Researcher: The target is the alpha subunit of acetyl/propionyl-CoA carboxylase from Eubacteriales: MKRYNITVNGTAYDVTVEETDGSAAPVAAPAAAPAPKKAAAPAAPAGTQGGVKINAPMPGTIVDVKLAVGAKVTNGTVIAVLEAMKMENDVVASCDGTIASINVTKGQSVETGTLIATINA

The starting minibinder is: GPLKDEMKDIMASVIKQVLKQAKSEKELKTLAMIALRLLKKEMKKRGFSPKEIKKLLEEFVMVLVYRFNLKNKGKIPPEEINVDDVPDQ

Predicted complex (target, then binder):
Amino acid sequence: MKRYNITVNGTAYDVTVEETDGSAAPVAAPAAAPAPKKAAAPAAPAGTQGGVKINAPMPGTIVDVKLAVGAKVTNGTVIAVLEAMKMENDVVASCDGTIASINVTKGQSVETGTLIATINA
Amino acid sequence: GPLKDEMKDIMASVIKQVLKQAKSEKELKTLAMIALRLLKKEMKKRGFSPKEIKKLLEEFVMVLVYRFNLKNKGKIPPEEINVDDVPDQ
Repeated sequence: MKRYNITVNGTAYDVTVEETDGSAAPVAAPAAAPAPKKAAAPAAPAGTQGGVKINAPMPGTIVDVKLAVGAKVTNGTVIAVLEAMKMENDVVASCDGTIASINVTKGQSVETGTLIATINA
Repeated sequence: GPLKDEMKDIMASVIKQVLKQAKSEKELKTLAMIALRLLKKEMKKRGFSPKEIKKLLEEFVMVLVYRFNLKNKGKIPPEEINVDDVPDQ
């Protein structure tokens, strides 16, 4: 039995969870592919596109672009900062390499899957 | 507006609290579902439409899961936490 405390709008909830064996199979939801709609035209890329794509993980606004074409990165290096849910979310390199292109600018609105940068690994 | 902005402040606070407490993917899924239920109740109380509630809860899940995976080197896809499974209570 695990106890958790979550405060929502100043009201504290003390939640007790019974642990089960957790063997329930996940329901396979059919992947209804939402038609990918471009929310805004992406900025023209700076540089030449590399082989590894770094995409926006969620909709939001680019509040900072921290690296430029030619920058060396490692797995986890912050490339840009995306604002969503009033929180700044680091967009990080997924591999080691060199930034090949930057495809967004500060202030740009993005959707899930918008190309942010590419890396030559 | 001010109502949606205030609700996002509440949701951001809940994201931080869940991330502080959830140490495994199982705990994250459990806490996320609890948080979604509580947030849905709060949004209904504040008069949000069902469409707005679904959109905000989906954004909550995307941010929560992304930050958990980054912090804990996890691999949970956001679709594993389905906002449609949250009871209307």

Modeller: All structures and binding effects here are computed, not measured.

Researcher: What does D9Y in the binder's first helix do?

Modeller: It is predicted to strengthen binding, and becomes the parent sequence. Tyrosine gives up the aspartate's salt bridge to target K86 but still packs against it. An aromatic ring may suit the lysine's long hydrocarbon stem.

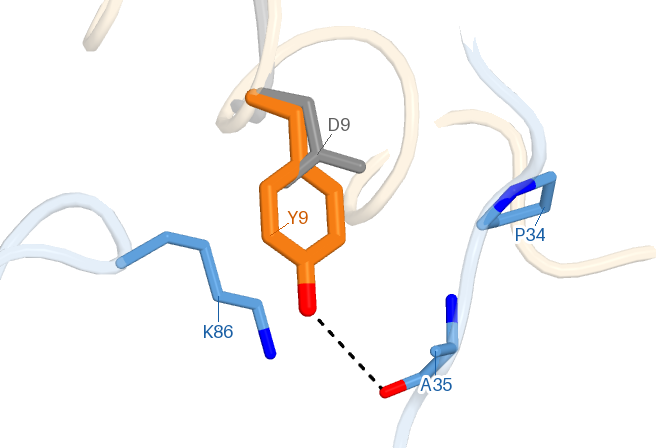
D9Y near target P34, A35 and K86, with the old side chain gray, the new one orange and target residues blue. Throughout, dashed lines are the polar contacts of just the one model drawn; some don't hold up in repeat predictions, and the text doesn't count them.

Researcher: And A12P+E27R+F60I+R67K?

Modeller: This mutant is predicted to bind far worse. Binder K67 keeps the arginine's contacts, but R27 puts a positive charge beside target K2, replacing a salt bridge. Proline probably distorts helix 1, where D5 loses target K86. Either could contribute.

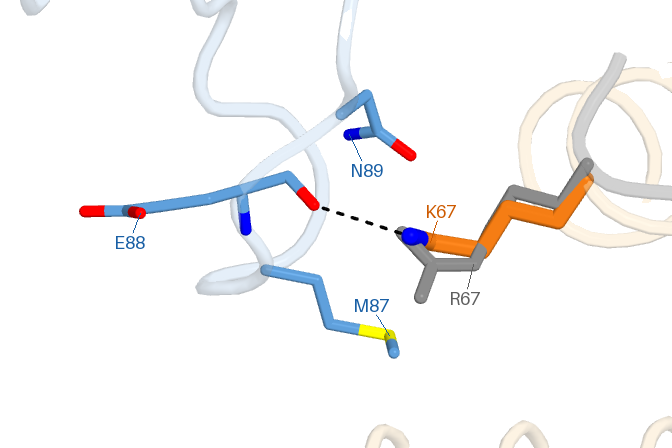
R67K with target M87, E88 and N89.

Researcher: What about P2D, at the start of helix 1?

Modeller: It is predicted to be deleterious. Neither residue makes lasting contact with the target, so the contacts offer no explanation.

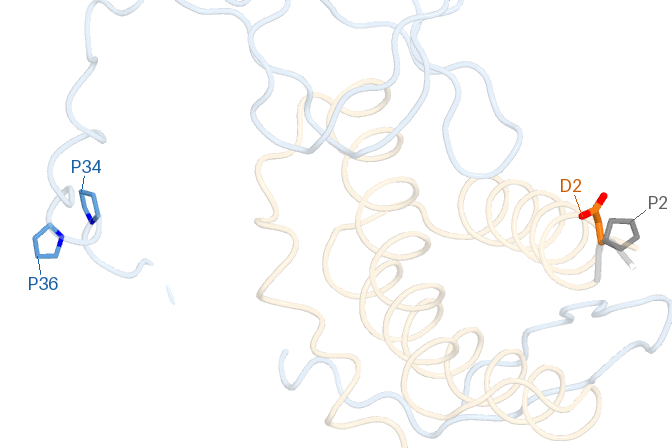
P2D with target P34 and P36.

Researcher: How does E6A+Y9D+R37M+R67N fare?

Modeller: Predicted binding weakens. Binder positions 6 and 37 lie off the interface, and Y9D undoes the earlier gain despite restoring the salt bridge. The shorter N67 still hydrogen-bonds to target N89 but no longer reaches M87 or the E88 backbone, which may add to the cost.

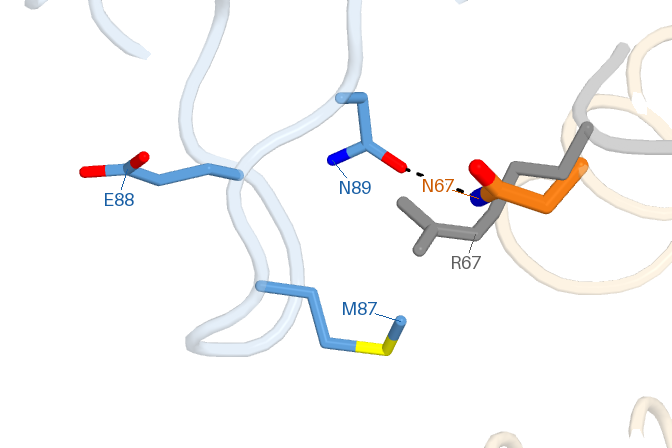
R67N with target M87, E88 and N89.

Researcher: Does E27I in helix 2 make a difference?

Modeller: It is predicted to be neutral, so the parent sequence stays. Isoleucine trades a salt bridge to target K2 and a hydrogen bond to target Y4 for packing on that tyrosine. The nonpolar contact apparently compensates.

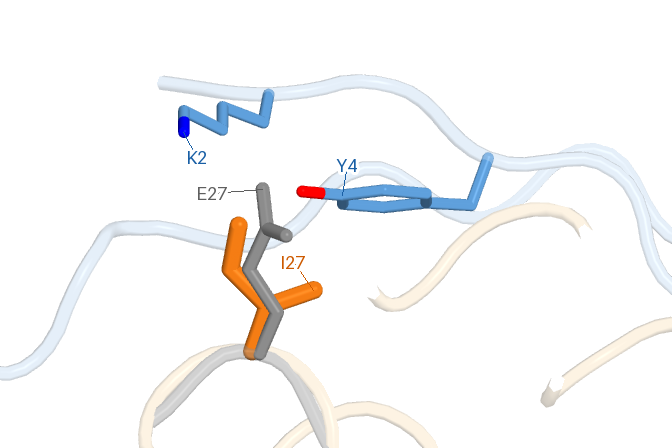
E27I with target K2 and Y4.

Researcher: What happens with S13D+K45R+E59L+D85K?

Modeller: The mutant is predicted to bind better, and all four changes carry forward. In helix 3, leucine replaces glutamate against target M85, a plausible match for a greasy methionine. Binder D13 and R45 graze target T7 and N9 respectively, while K85 stays clear. No single change can take the credit.

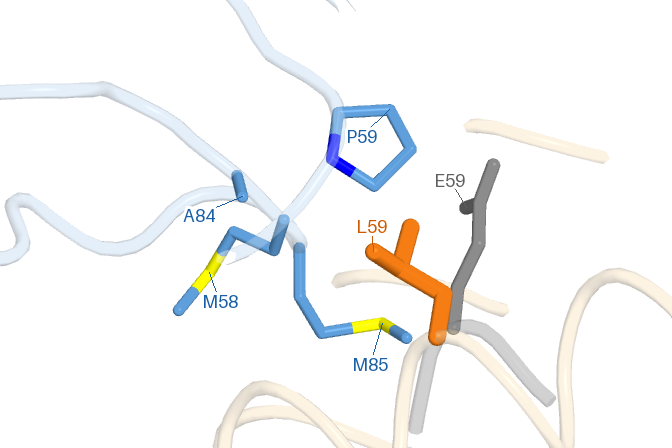
E59L with target M58, P59, A84 and M85.

Researcher: And L38G+L59I+M62T+Y66W?

Modeller: These are predicted to weaken binding greatly. Binder L38 packs against target I6, V8 and Y13, and glycine all but abandons that hydrophobic patch while probably destabilizing helix 2. The helix 3 replacements keep most contacts, although W66 packs less on target D90. I suspect the glycine most.

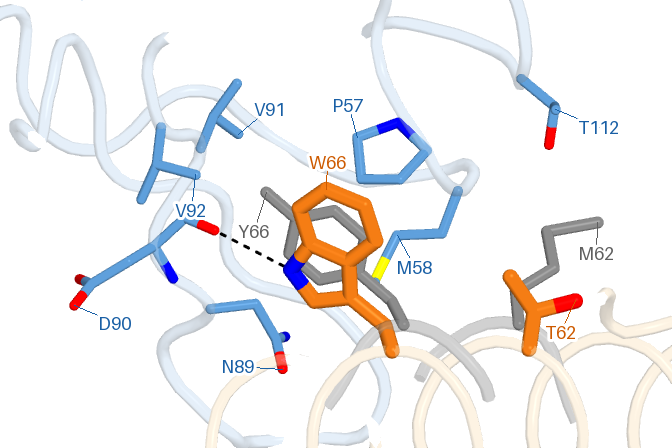
Y66W and M62T with target P57, M58, N89, D90, V91, V92 and T112.

Researcher: What comes of I15F+V63F+Y66V+L70Y?

Modeller: It is predicted to be strongly deleterious, with no reliable binding arrangement. In the parent sequence, I15 meets target M87, V63 meets M58 and A84, and L70 meets V92. Aromatic rings might crowd those sites, while valine probably cannot match Y66's reach across target P57, M58 and D90.

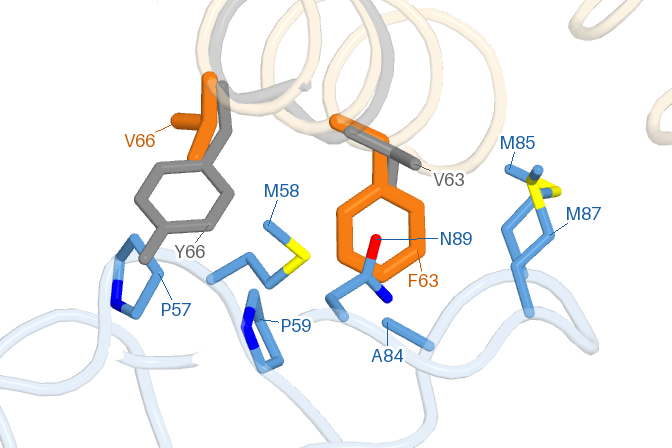
V63F and Y66V laid onto the parent's pose, with target P57, M58, P59, A84, M85, M87 and N89.

Researcher: How about I10L+I15Y+E27Q+R46P?

Modeller: Binding is predicted to be much weaker. Binder L10 and Y15 gain contact with target V8 and M85 respectively, but Q27 loses the salt bridge to target K2, and P46 the hydrogen bond to target N9. Binder R67 also lets go of target M87 and N89. Since E27I is tolerated, proline in helix 2 or crowding by tyrosine seems a likelier cause than the lost charge.

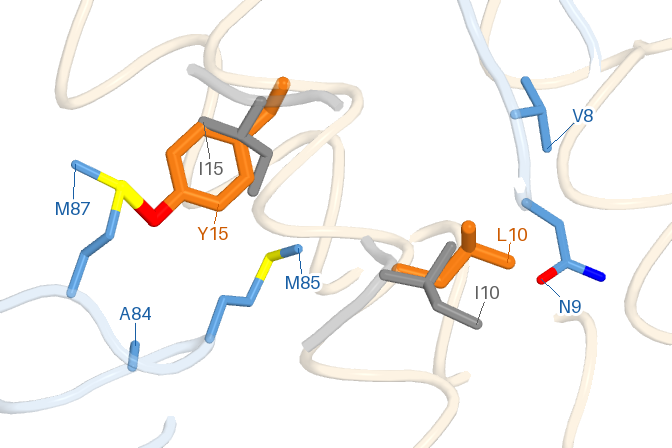
I15Y and I10L with target V8, N9, A84, M85 and M87.

Researcher: What does I53Q do?

Modeller: Predicted binding is essentially unchanged, and it is not kept. Neither side chain at this helix 3 position engages the target.

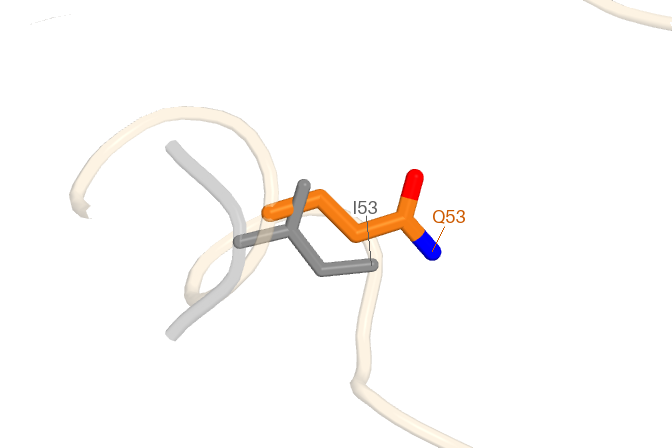
I53Q, with no target residue close enough to draw.

Researcher: And Q21M in helix 1?

Modeller: It is predicted to be neutral and is left out. Methionine keeps the packing on target Y4 and adds I6, but forfeits glutamine's hydrogen bond to the target N5 backbone. That looks like an even trade.

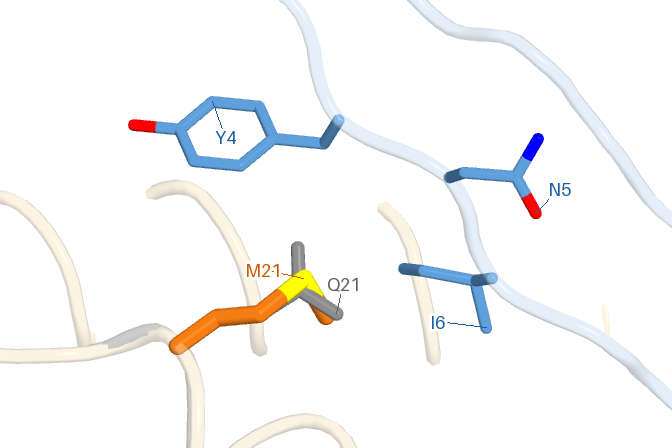
Q21M with target Y4, N5 and I6.

Researcher: What about I10L+M11Y+L59I+Y66V?

Modeller: This mutant is predicted to bind far worse, and its placement is uncertain. Binder M11 and L59 both lie against target M85, so a ring and a beta-branched side chain may fit poorly there. Valine again removes the ring at binder position 66, though its effect is not isolated.

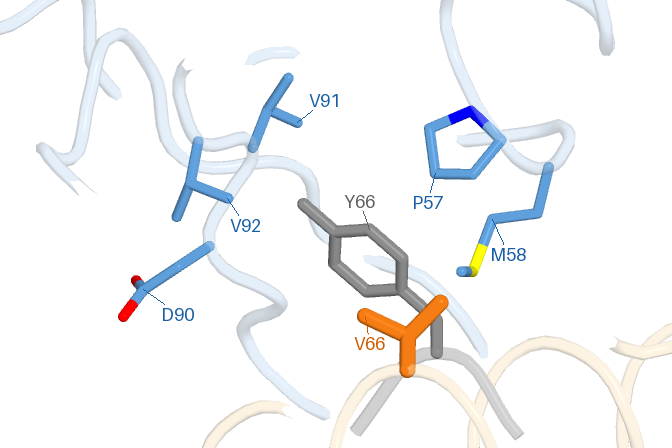
Y66V with target P57, M58, D90, V91 and V92.

Researcher: How does I10S+Q17E+M62W+V63Q compare?

Modeller: It is predicted to weaken binding sharply, again without a dependable pose. In the parent sequence, I10 rests on target N9, Q17 hydrogen-bonds to the target T7 backbone, and M62 and V63 cover target M58. Bulky tryptophan and polar glutamine may suit that methionine badly, and glutamate lacks Q17's hydrogen-bond donor.

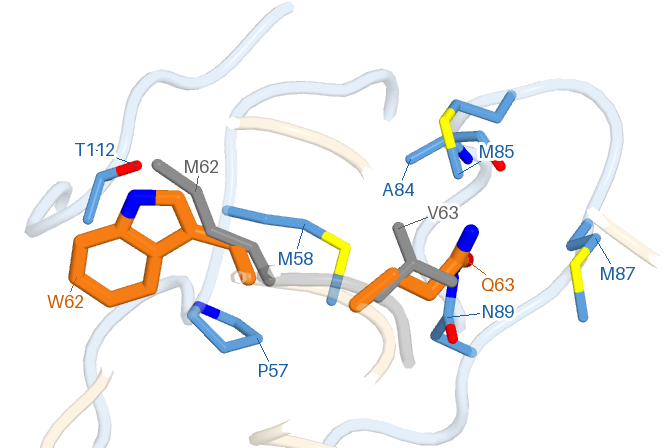
V63Q and M62W with target P57, M58, A84, M85, M87, N89 and T112.

Researcher: And G1S+R46Q+L59E+N82D?

Modeller: The set is predicted to be neutral, so the parent sequence stands. Binder Q46 loses the hydrogen bond to target N9, while E59 packs on target M85 and gains one to its backbone. The other two sit in loops off the interface. Leucine therefore seems optional at position 59.

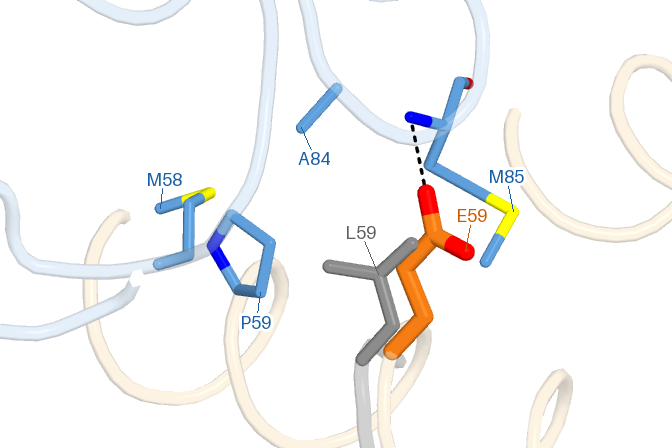
L59E with target M58, P59, A84 and M85.

Researcher: What is the effect of A12V+L31A+L38M+E42R?

Modeller: Binding is predicted to weaken. Binder V12 still meets target M87, but the helix 2 replacements lose their hold on target Y4, I6, V8, N9 and Y13. The binder shifts, and its Q17 leaves target T7. Together, those helix 2 side chains probably anchor it to the strands.

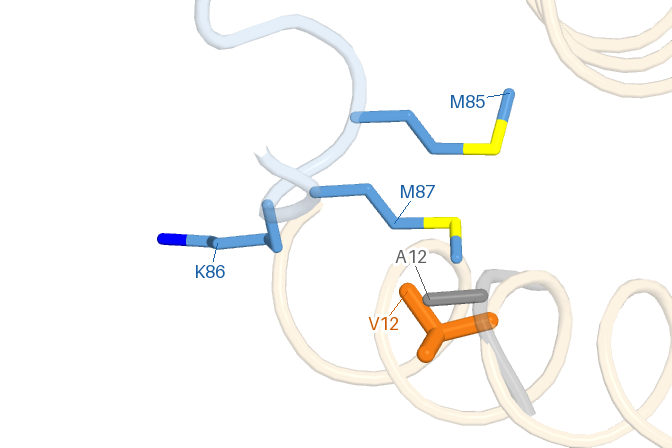
A12V with target M85, K86 and M87.

Researcher: Does E25D matter?

Modeller: No appreciable change is predicted, and it is not adopted. It shortens an acidic helix 2 side chain that has no stable target contact.

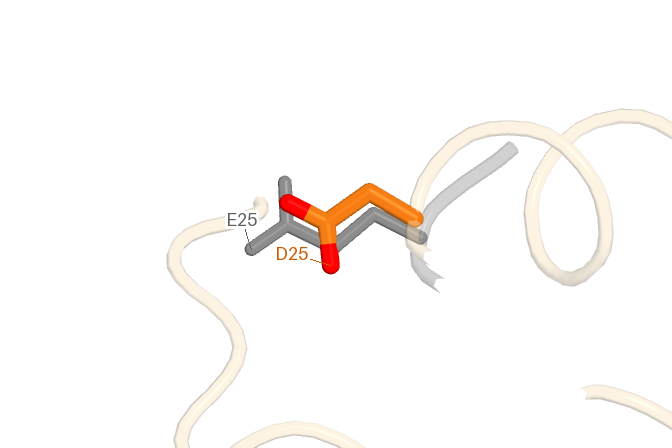
E25D, with no target residue near enough to show.

Researcher: What about V14S+K16R+L39N+I53Q?

Modeller: This combination is predicted to be beneficial and becomes the parent sequence. Binder R16 keeps the lysine's packing on target M87, S14 only brushes the target, and N39 settles against target V8. Binder I10, I34 and E42 add packing on target V8, I6 and N9 respectively, suggesting a closer fit. I53Q alone is neutral, so the gain probably involves the others.

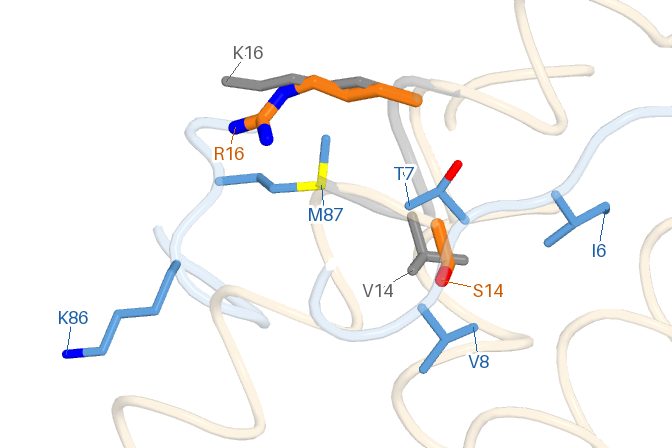
V14S and K16R with target I6, T7, V8, K86 and M87.

Researcher: And D5S+K8L+N39T+R45K?

Modeller: It is predicted to bind worse. Binder L8 preserves the packing on target M85 and K86, but S5 cannot form the salt bridge to K86. Binder T39 and E42 come away from target V8, and L38 from target I6. Losses at both sites may contribute.

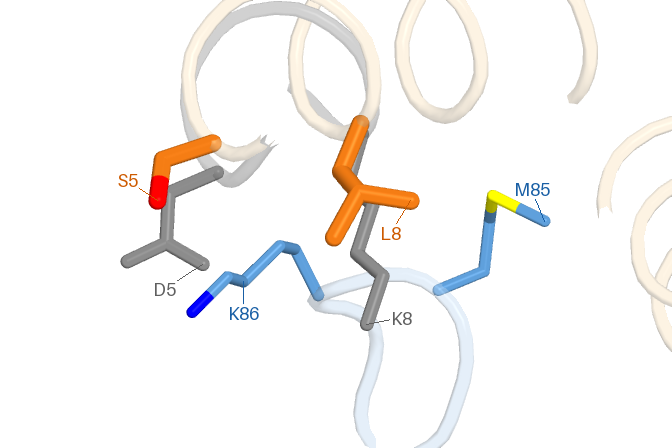
K8L and D5S with target M85 and K86.

Researcher: How does A35K+E42P+R46L+Y66F do?

Modeller: It is predicted to be deleterious. Binder F66 keeps the ring packing but has no hydroxyl to bond with the target D90 backbone. Binder P42 and L46 lose the hydrogen bonds to target N9, K35 makes no contact, and the pose shifts. Proline may also bend helix 2.

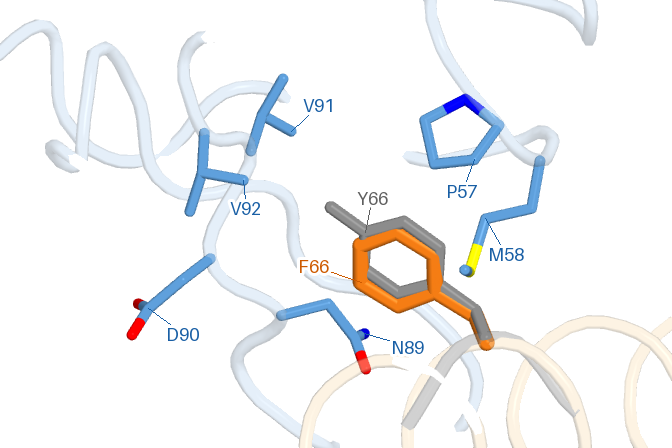
Y66F with target P57, M58, N89, D90, V91 and V92.

Researcher: Which design comes out best overall?

Modeller: The one carrying D9Y+S13D+V14S+K16R+L39N+K45R+I53Q+E59L+D85K, which is predicted to bind far better than the start, with a confidently modelled interface: GPLKDEMKYIMADSIRQVLKQAKSEKELKTLAMIALRLNKKEMKRRGFSPKEQKKLLELFVMVLVYRFNLKNKGKIPPEEINVDKVPDQ

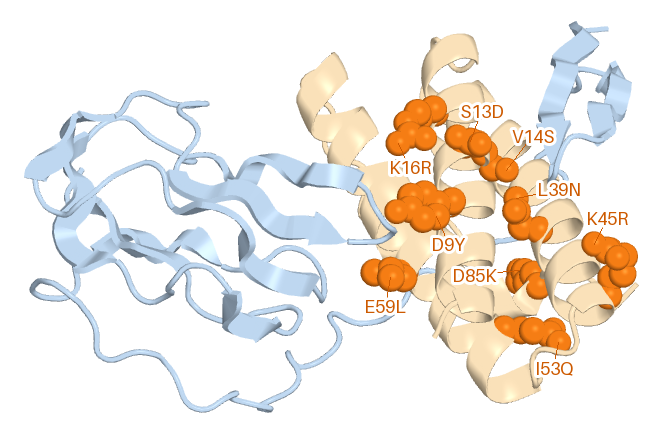
The final complex, with the target pale blue, the binder pale orange and side chains that differ from the start as orange spheres.

Researcher: So what does this target want from a binder?

Modeller: The predictions favor covering two surfaces. Along the strands bearing target Y4, I6, V8, Y13 and V15, they favor aliphatic binder residues L31, I34 and L38, bordered by hydrogen bonds from Q17 to target T7 and from E42 to target N9.

Around target M58, M85 and M87, they favor nonpolar binder residues M11, A12, I15, M62 and V63. Target K86 suits an acid at binder position 5 and tyrosine at 9, while binder Y66 and R67 combine packing with hydrogen bonds to target E88, N89 and D90. Binder positions 21, 27 and 59 accept polar or nonpolar side chains.

The predictions disfavor prolines within helices, stripping back the binder's leucines or Y66, aromatic rings at binder positions 11, 15, 62 and 63, and positive charge beside target K2. Those warnings come from combined changes, so each is tentative.